The target is the probable endolytic peptidoglycan transglycosylase RlpA from Actinomycetota, possibly a single domain of it.

Target sequence: MGLPPGFASTGVTFEGVASWYGPGFEGNLTANGEIFDPSKFTAASKELPFGTWLYVEFQGRGVIVRINDRGPYADGRVIDLSQAAAEAIGMSGVGWVTIEILVKT

Starting nanobody, numbered sequentially along the chain: QVQLQESGGGLVQAGGSLRLSCAASGNILNIYLMGWYRQAPGKEREFVAAILFKDRLAYADSVKGRFTISRDNAKNTVYLQMNSLKPEDTAVYYCASILESYWGQGTQVTVSS

Nothing here has been tested at the bench, so every structure and every effect on binding is a model's prediction.

We begin with K54->R in the binder's CDR2, and the variant ranks level with the starting design. The lysine only grazes the target's E47, while the arginine forms a salt bridge with it. That pairing brings no net benefit, perhaps because water competes well for both charges. The starting design remains our reference.

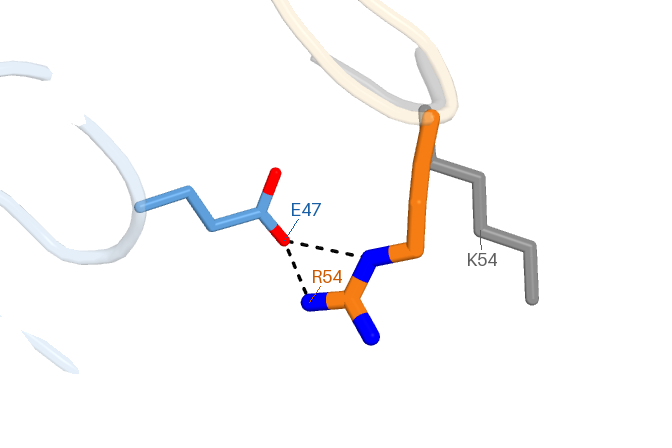
K54->R beside target E47, with the old side chain in gray, the new one in orange and target residues in blue. Here and below, any dashes link polar atoms that lie close in one sampled model; a bond that most other predictions lack is treated as absent in the text.

Next comes A50->G/L52->K/F53->L/I98->T, which ranks far lower. In the reference, these three CDR2 residues and I98 of CDR3 together cover the target's T10, V12, F14, E47 and L48. The variant cannot be placed reliably on the target. Losing nonpolar surface opposite V12 and F14 is a plausible cause, but we cannot single out one replacement, and none is kept.

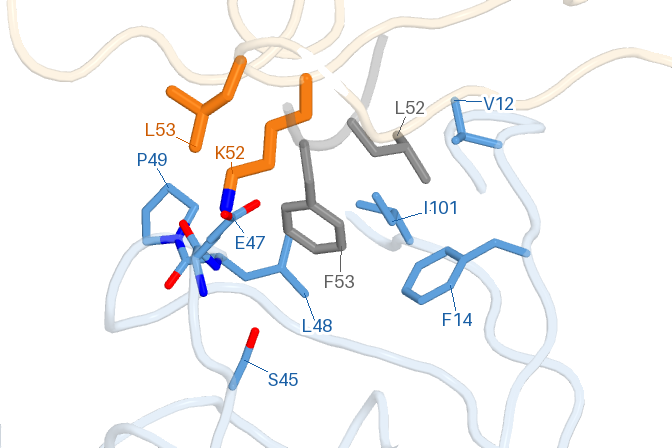
L52->K and F53->L laid onto the reference pose, around target V12, F14, E47 and L48.

With L52->T alone, the design ranks far higher and becomes the reference. The leucine lay against the target's V12 and F14. The smaller threonine keeps F14, gives up V12 and reaches E47 with a hydrogen bond. Its neighbors adjust too: binder K54 and R56 settle against E47, although R56 also nears the like-charged target K46. Binder F53 loses target L48, and binder I98 loses target V12. A compact, polar residue seems to let CDR2 sit better around the glutamate.

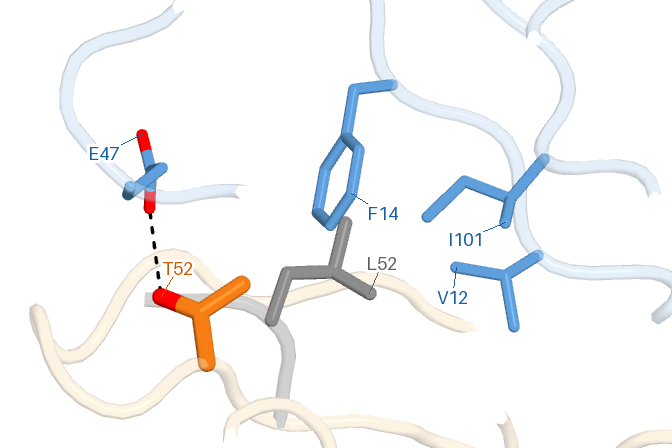
L52->T among target V12, F14, E47 and I101.

One position along, F53->I ranks better again, and we carry it forward. By now the phenylalanine rests only on the target's E47, and the isoleucine hardly reaches even that. The contacts do not explain the gain, though an aromatic ring may simply be a poor neighbor for a carboxylate.

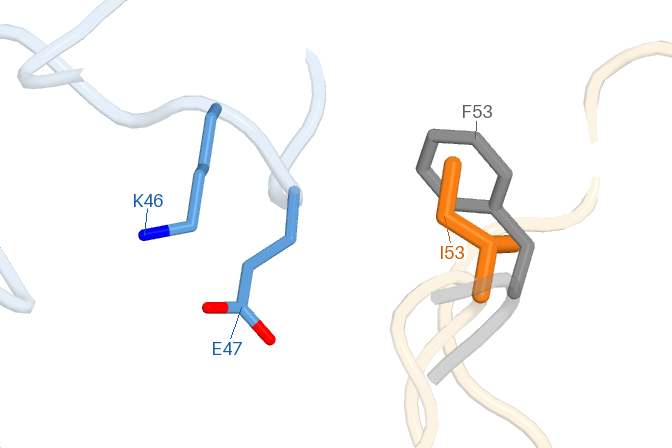
F53->I near target K46 and E47.

The variant Y32->D/K54->T/R56->W/A58->N ranks higher and takes over as the reference. In CDR1, the aspartate touches target P49 just as the tyrosine did. In CDR2, T54 hydrogen-bonds to target E47, where the lysine only leaned on it. R56 had a salt bridge to E47 and touched F14 and V78, but sat close to the target's positive K46; the tryptophan removes that repulsion and spreads across V12, F14, E47 and L48. N58 trades the alanine's contact with F14 for one with V12, and hydrogen-bonds to the backbone of target T13.

Meanwhile, binder A50 drifts from V12, and binder T52 loses F14 and its bond to E47. A broad ring over nonpolar residues, flanked by hydrogen bonds, makes chemical sense, but the credit belongs to the four replacements together.

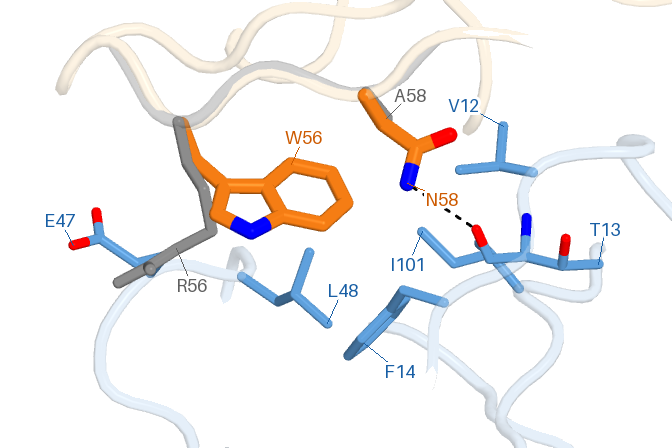
R56->W and A58->N near target V12, T13, F14, E47 and L48, with the old binder laid onto the new pose.

In CDR1, L33->D ranks much worse. The leucine lies against the target's I101, and with aspartate the model finds no dependable binding arrangement. The likely problem is that a charge must shed water to sit against a hydrocarbon side chain that offers nothing in return. We keep the leucine.

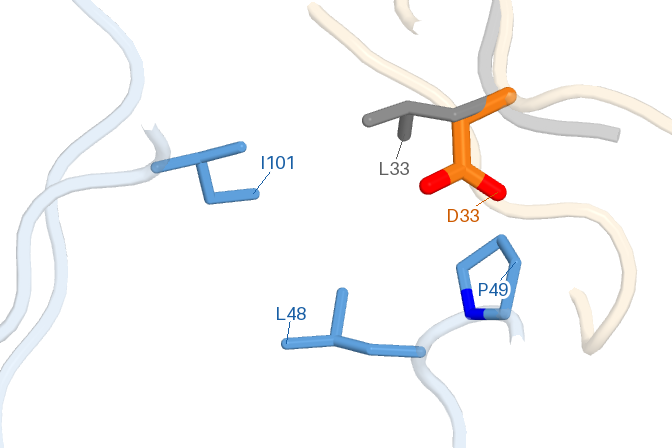
L33->D laid onto the reference pose, beside target L48, P49 and I101.

Returning to binder position 52, T52->I ranks far below the reference. The threonine now only brushes target E47, whereas isoleucine presses against both E47 and L48, and binder W56 loses its own contact with L48. Since leucine also fared much worse than threonine here, this spot probably suits a small polar residue. Threonine stays.

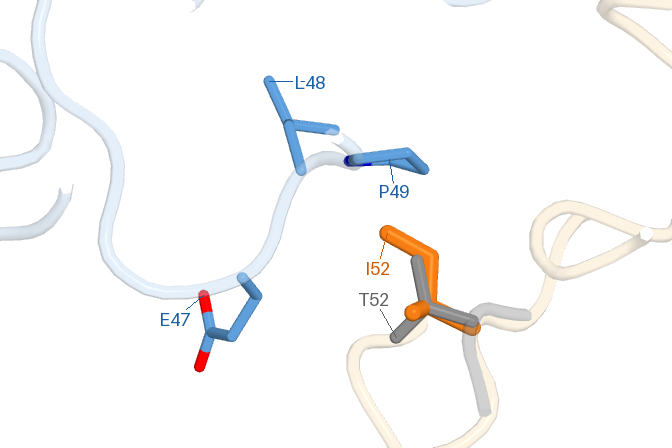
T52->I beside target E47, L48 and P49.

In CDR3, S101->N leaves the ranking essentially unchanged. The serine just skims the target's V103, and the asparagine makes no lasting contact. This position appears to lie at the rim of the interface, and the reference stands.

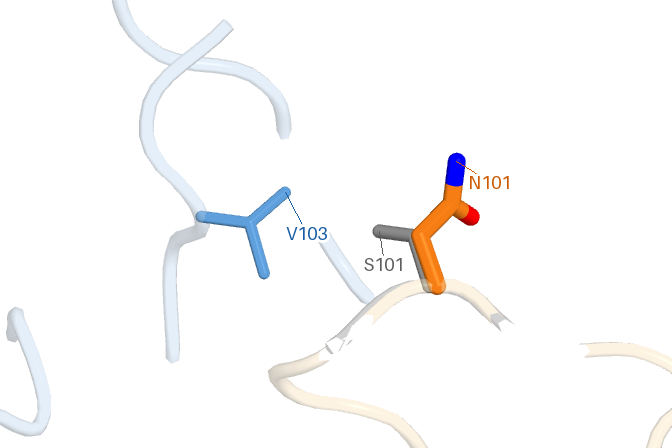
S101->N near target V103.

D32->E also ranks on a par with the reference. Both acids touch the target's P49, although binder L99 loses its contact with the target's T52. The extra methylene seems to be tolerated without adding anything, so we retain the aspartate.

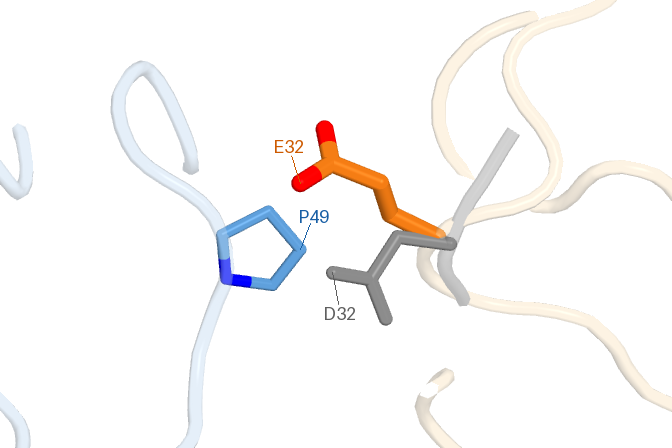
D32->E beside target P49.

Now take N58->G, which ranks far lower. The asparagine contacts target V12 and hydrogen-bonds to the backbone of T13, in a strand; glycine scarcely reaches T13 or F14. Binder W56 also loses V12. Binder L33 and T52 pick up target F14, and T52 regains its bond to E47, but these do not compensate. The asparagine probably anchors this end of CDR2, and glycine may also loosen the backbone. N58 is kept.

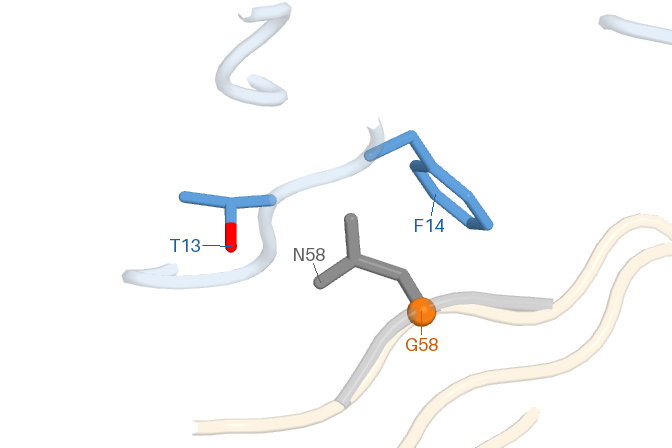
N58->G near target T13 and F14, with the old binder laid onto the new pose.

The combination D32->M/W56->I/N58->I/L99->V ranks much worse than the reference. Methionine extends beyond target P49 to E47 and L48, and valine in CDR3 preserves the leucine's contacts with target P49 and T52. However, I56 retains only E47 from the tryptophan's broad footprint, and I58 touches V12 without the bond to T13. Binder T52 and T54 gain contacts with E47, as does I98 with V12. The losses at 56 and 58 are natural suspects, though neither is isolated here, and the whole set is dropped.

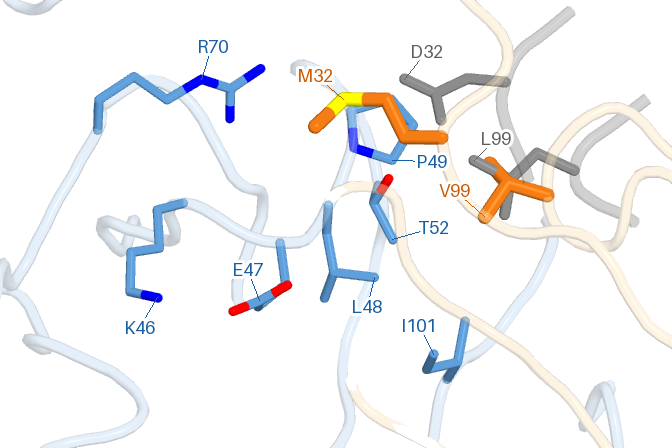
L99->V and D32->M near target E47, L48, P49 and T52.

For A50->L in CDR2, the ranking is far lower. The alanine is at the limit of contact with target V12, and leucine closes that gap. Yet binder W56 and N58 both lose V12, and framework residue F47 loses target G11. The larger side chain seems to act as a wedge, holding its neighbors off the target, so alanine remains.

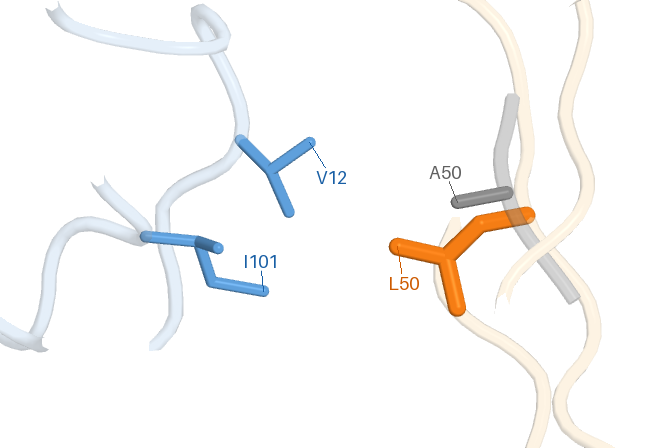
A50->L beside target V12 and I101.

D32->V ranks much lower as well. Valine touches the target's P49 just as aspartate does, so the contacts leave the drop unexplained. Tyrosine, aspartate and glutamate have all been workable here, and each is unbranched at the beta carbon and has a polar tip. Either feature might matter to CDR1, and we stay with aspartate.

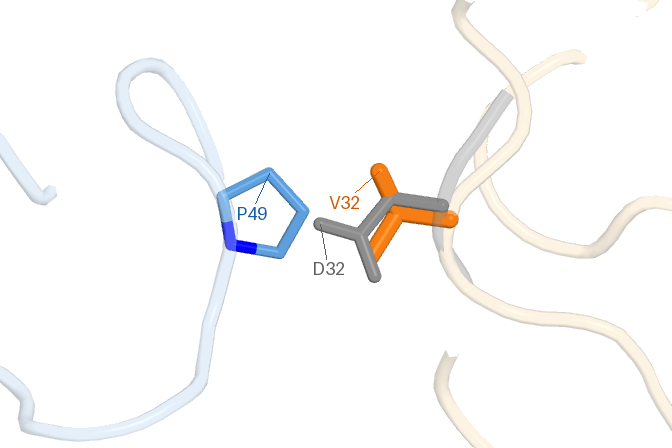
D32->V beside target P49.

With L33->F/T54->D/W56->Y/S101->N, the design ranks far worse. Its position on the target is too uncertain for us to read new contacts. In the reference, L33 meets target I101, T54 bonds to E47, and W56 covers the patch around V12 and F14. An aspartate could repel E47, phenylalanine could crowd I101, and tyrosine offers less surface than tryptophan. S101->N was neutral alone, so suspicion falls on the other three. The reference is unchanged.

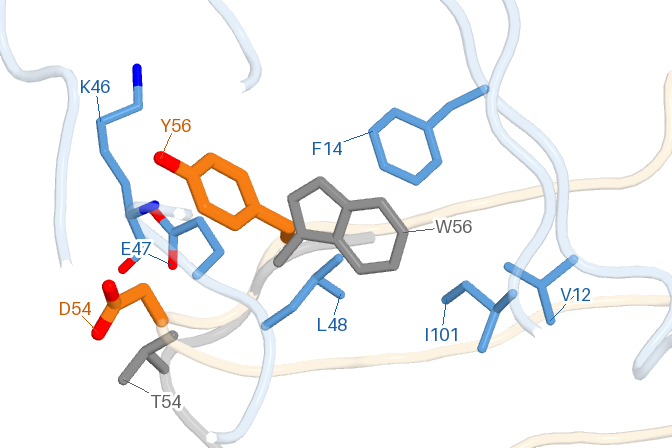
W56->Y and T54->D laid onto the reference pose, around target V12, F14, E47 and L48.

L33->M/W56->V/I98->Q/S101->Y likewise ranks far lower, and again no trustworthy complex emerges. It alters the residues facing target I101, T10 and V103, and shrinks the tryptophan to a valine that is unlikely to span V12, F14 and L48. Every variant that removes W56 has fallen sharply, but always with other replacements, so its importance remains an inference. None of these is adopted.

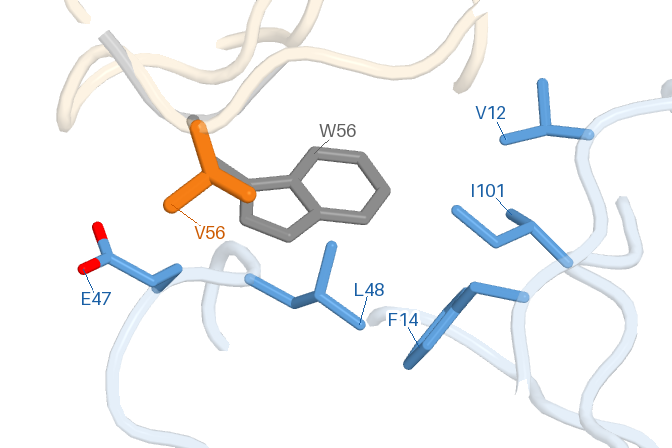
W56->V laid onto the reference pose, among target V12, F14, E47, L48 and I101.

The replacement T54->P ranks much worse than the reference. Threonine hydrogen-bonds to the target's E47, while proline merely rests against it. Proline has neither a hydroxyl nor a backbone NH to donate, and it restricts the loop's shape. Either effect could account for the drop, and threonine is retained.

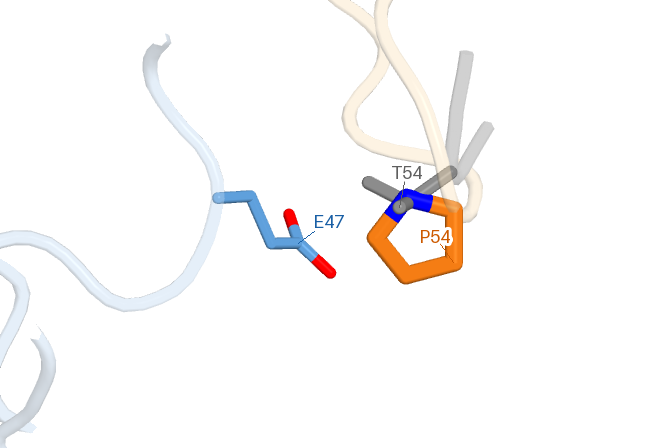
T54->P beside target E47.

The best design overall is therefore the one carrying Y32->D/L52->T/F53->I/K54->T/R56->W/A58->N. It ranks far higher than the starting nanobody, and its interface is predicted with confidence.

Final sequence: QVQLQESGGGLVQAGGSLRLSCAASGNILNIDLMGWYRQAPGKEREFVAAITITDWLNYADSVKGRFTISRDNAKNTVYLQMNSLKPEDTAVYYCASILESYWGQGTQVTVSS

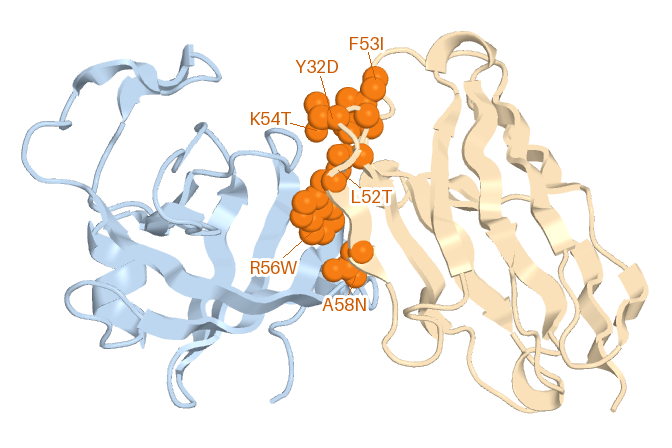
The whole final complex, with the target in pale blue, the binder in pale orange and the side chains that differ from the start as orange spheres.

So what does this target want from a binder? The predictions favor broad nonpolar cover over its V12, F14 and L48, supplied here by W56, with hydrogen bonds on either side: binder T54 to target E47, and binder N58 to the backbone of target T13. They favor small residues nearby, alanine at binder position 50 and threonine at 52, and isoleucine over phenylalanine at 53. Binder L33 provides a nonpolar partner for target I101, and either acid serves at position 32, beside target P49.

The rest of the modelled interface comes from residues present at the start. Framework Y37 hydrogen-bonds to the backbone of target T10, and framework F47 lies over G11 and V12. In CDR3, I98 meets target T10, while L99 meets target P49 and T52. None of these four was varied alone, so their individual worth is unknown.

The predictions argue against bulk at binder positions 50 and 52, an acid at 33, valine at 32, proline at 54 and glycine at 58, and they suggest caution in shrinking W56. Above all, they favor side chains that leave their neighbors in place, since a new contact here can displace more useful ones.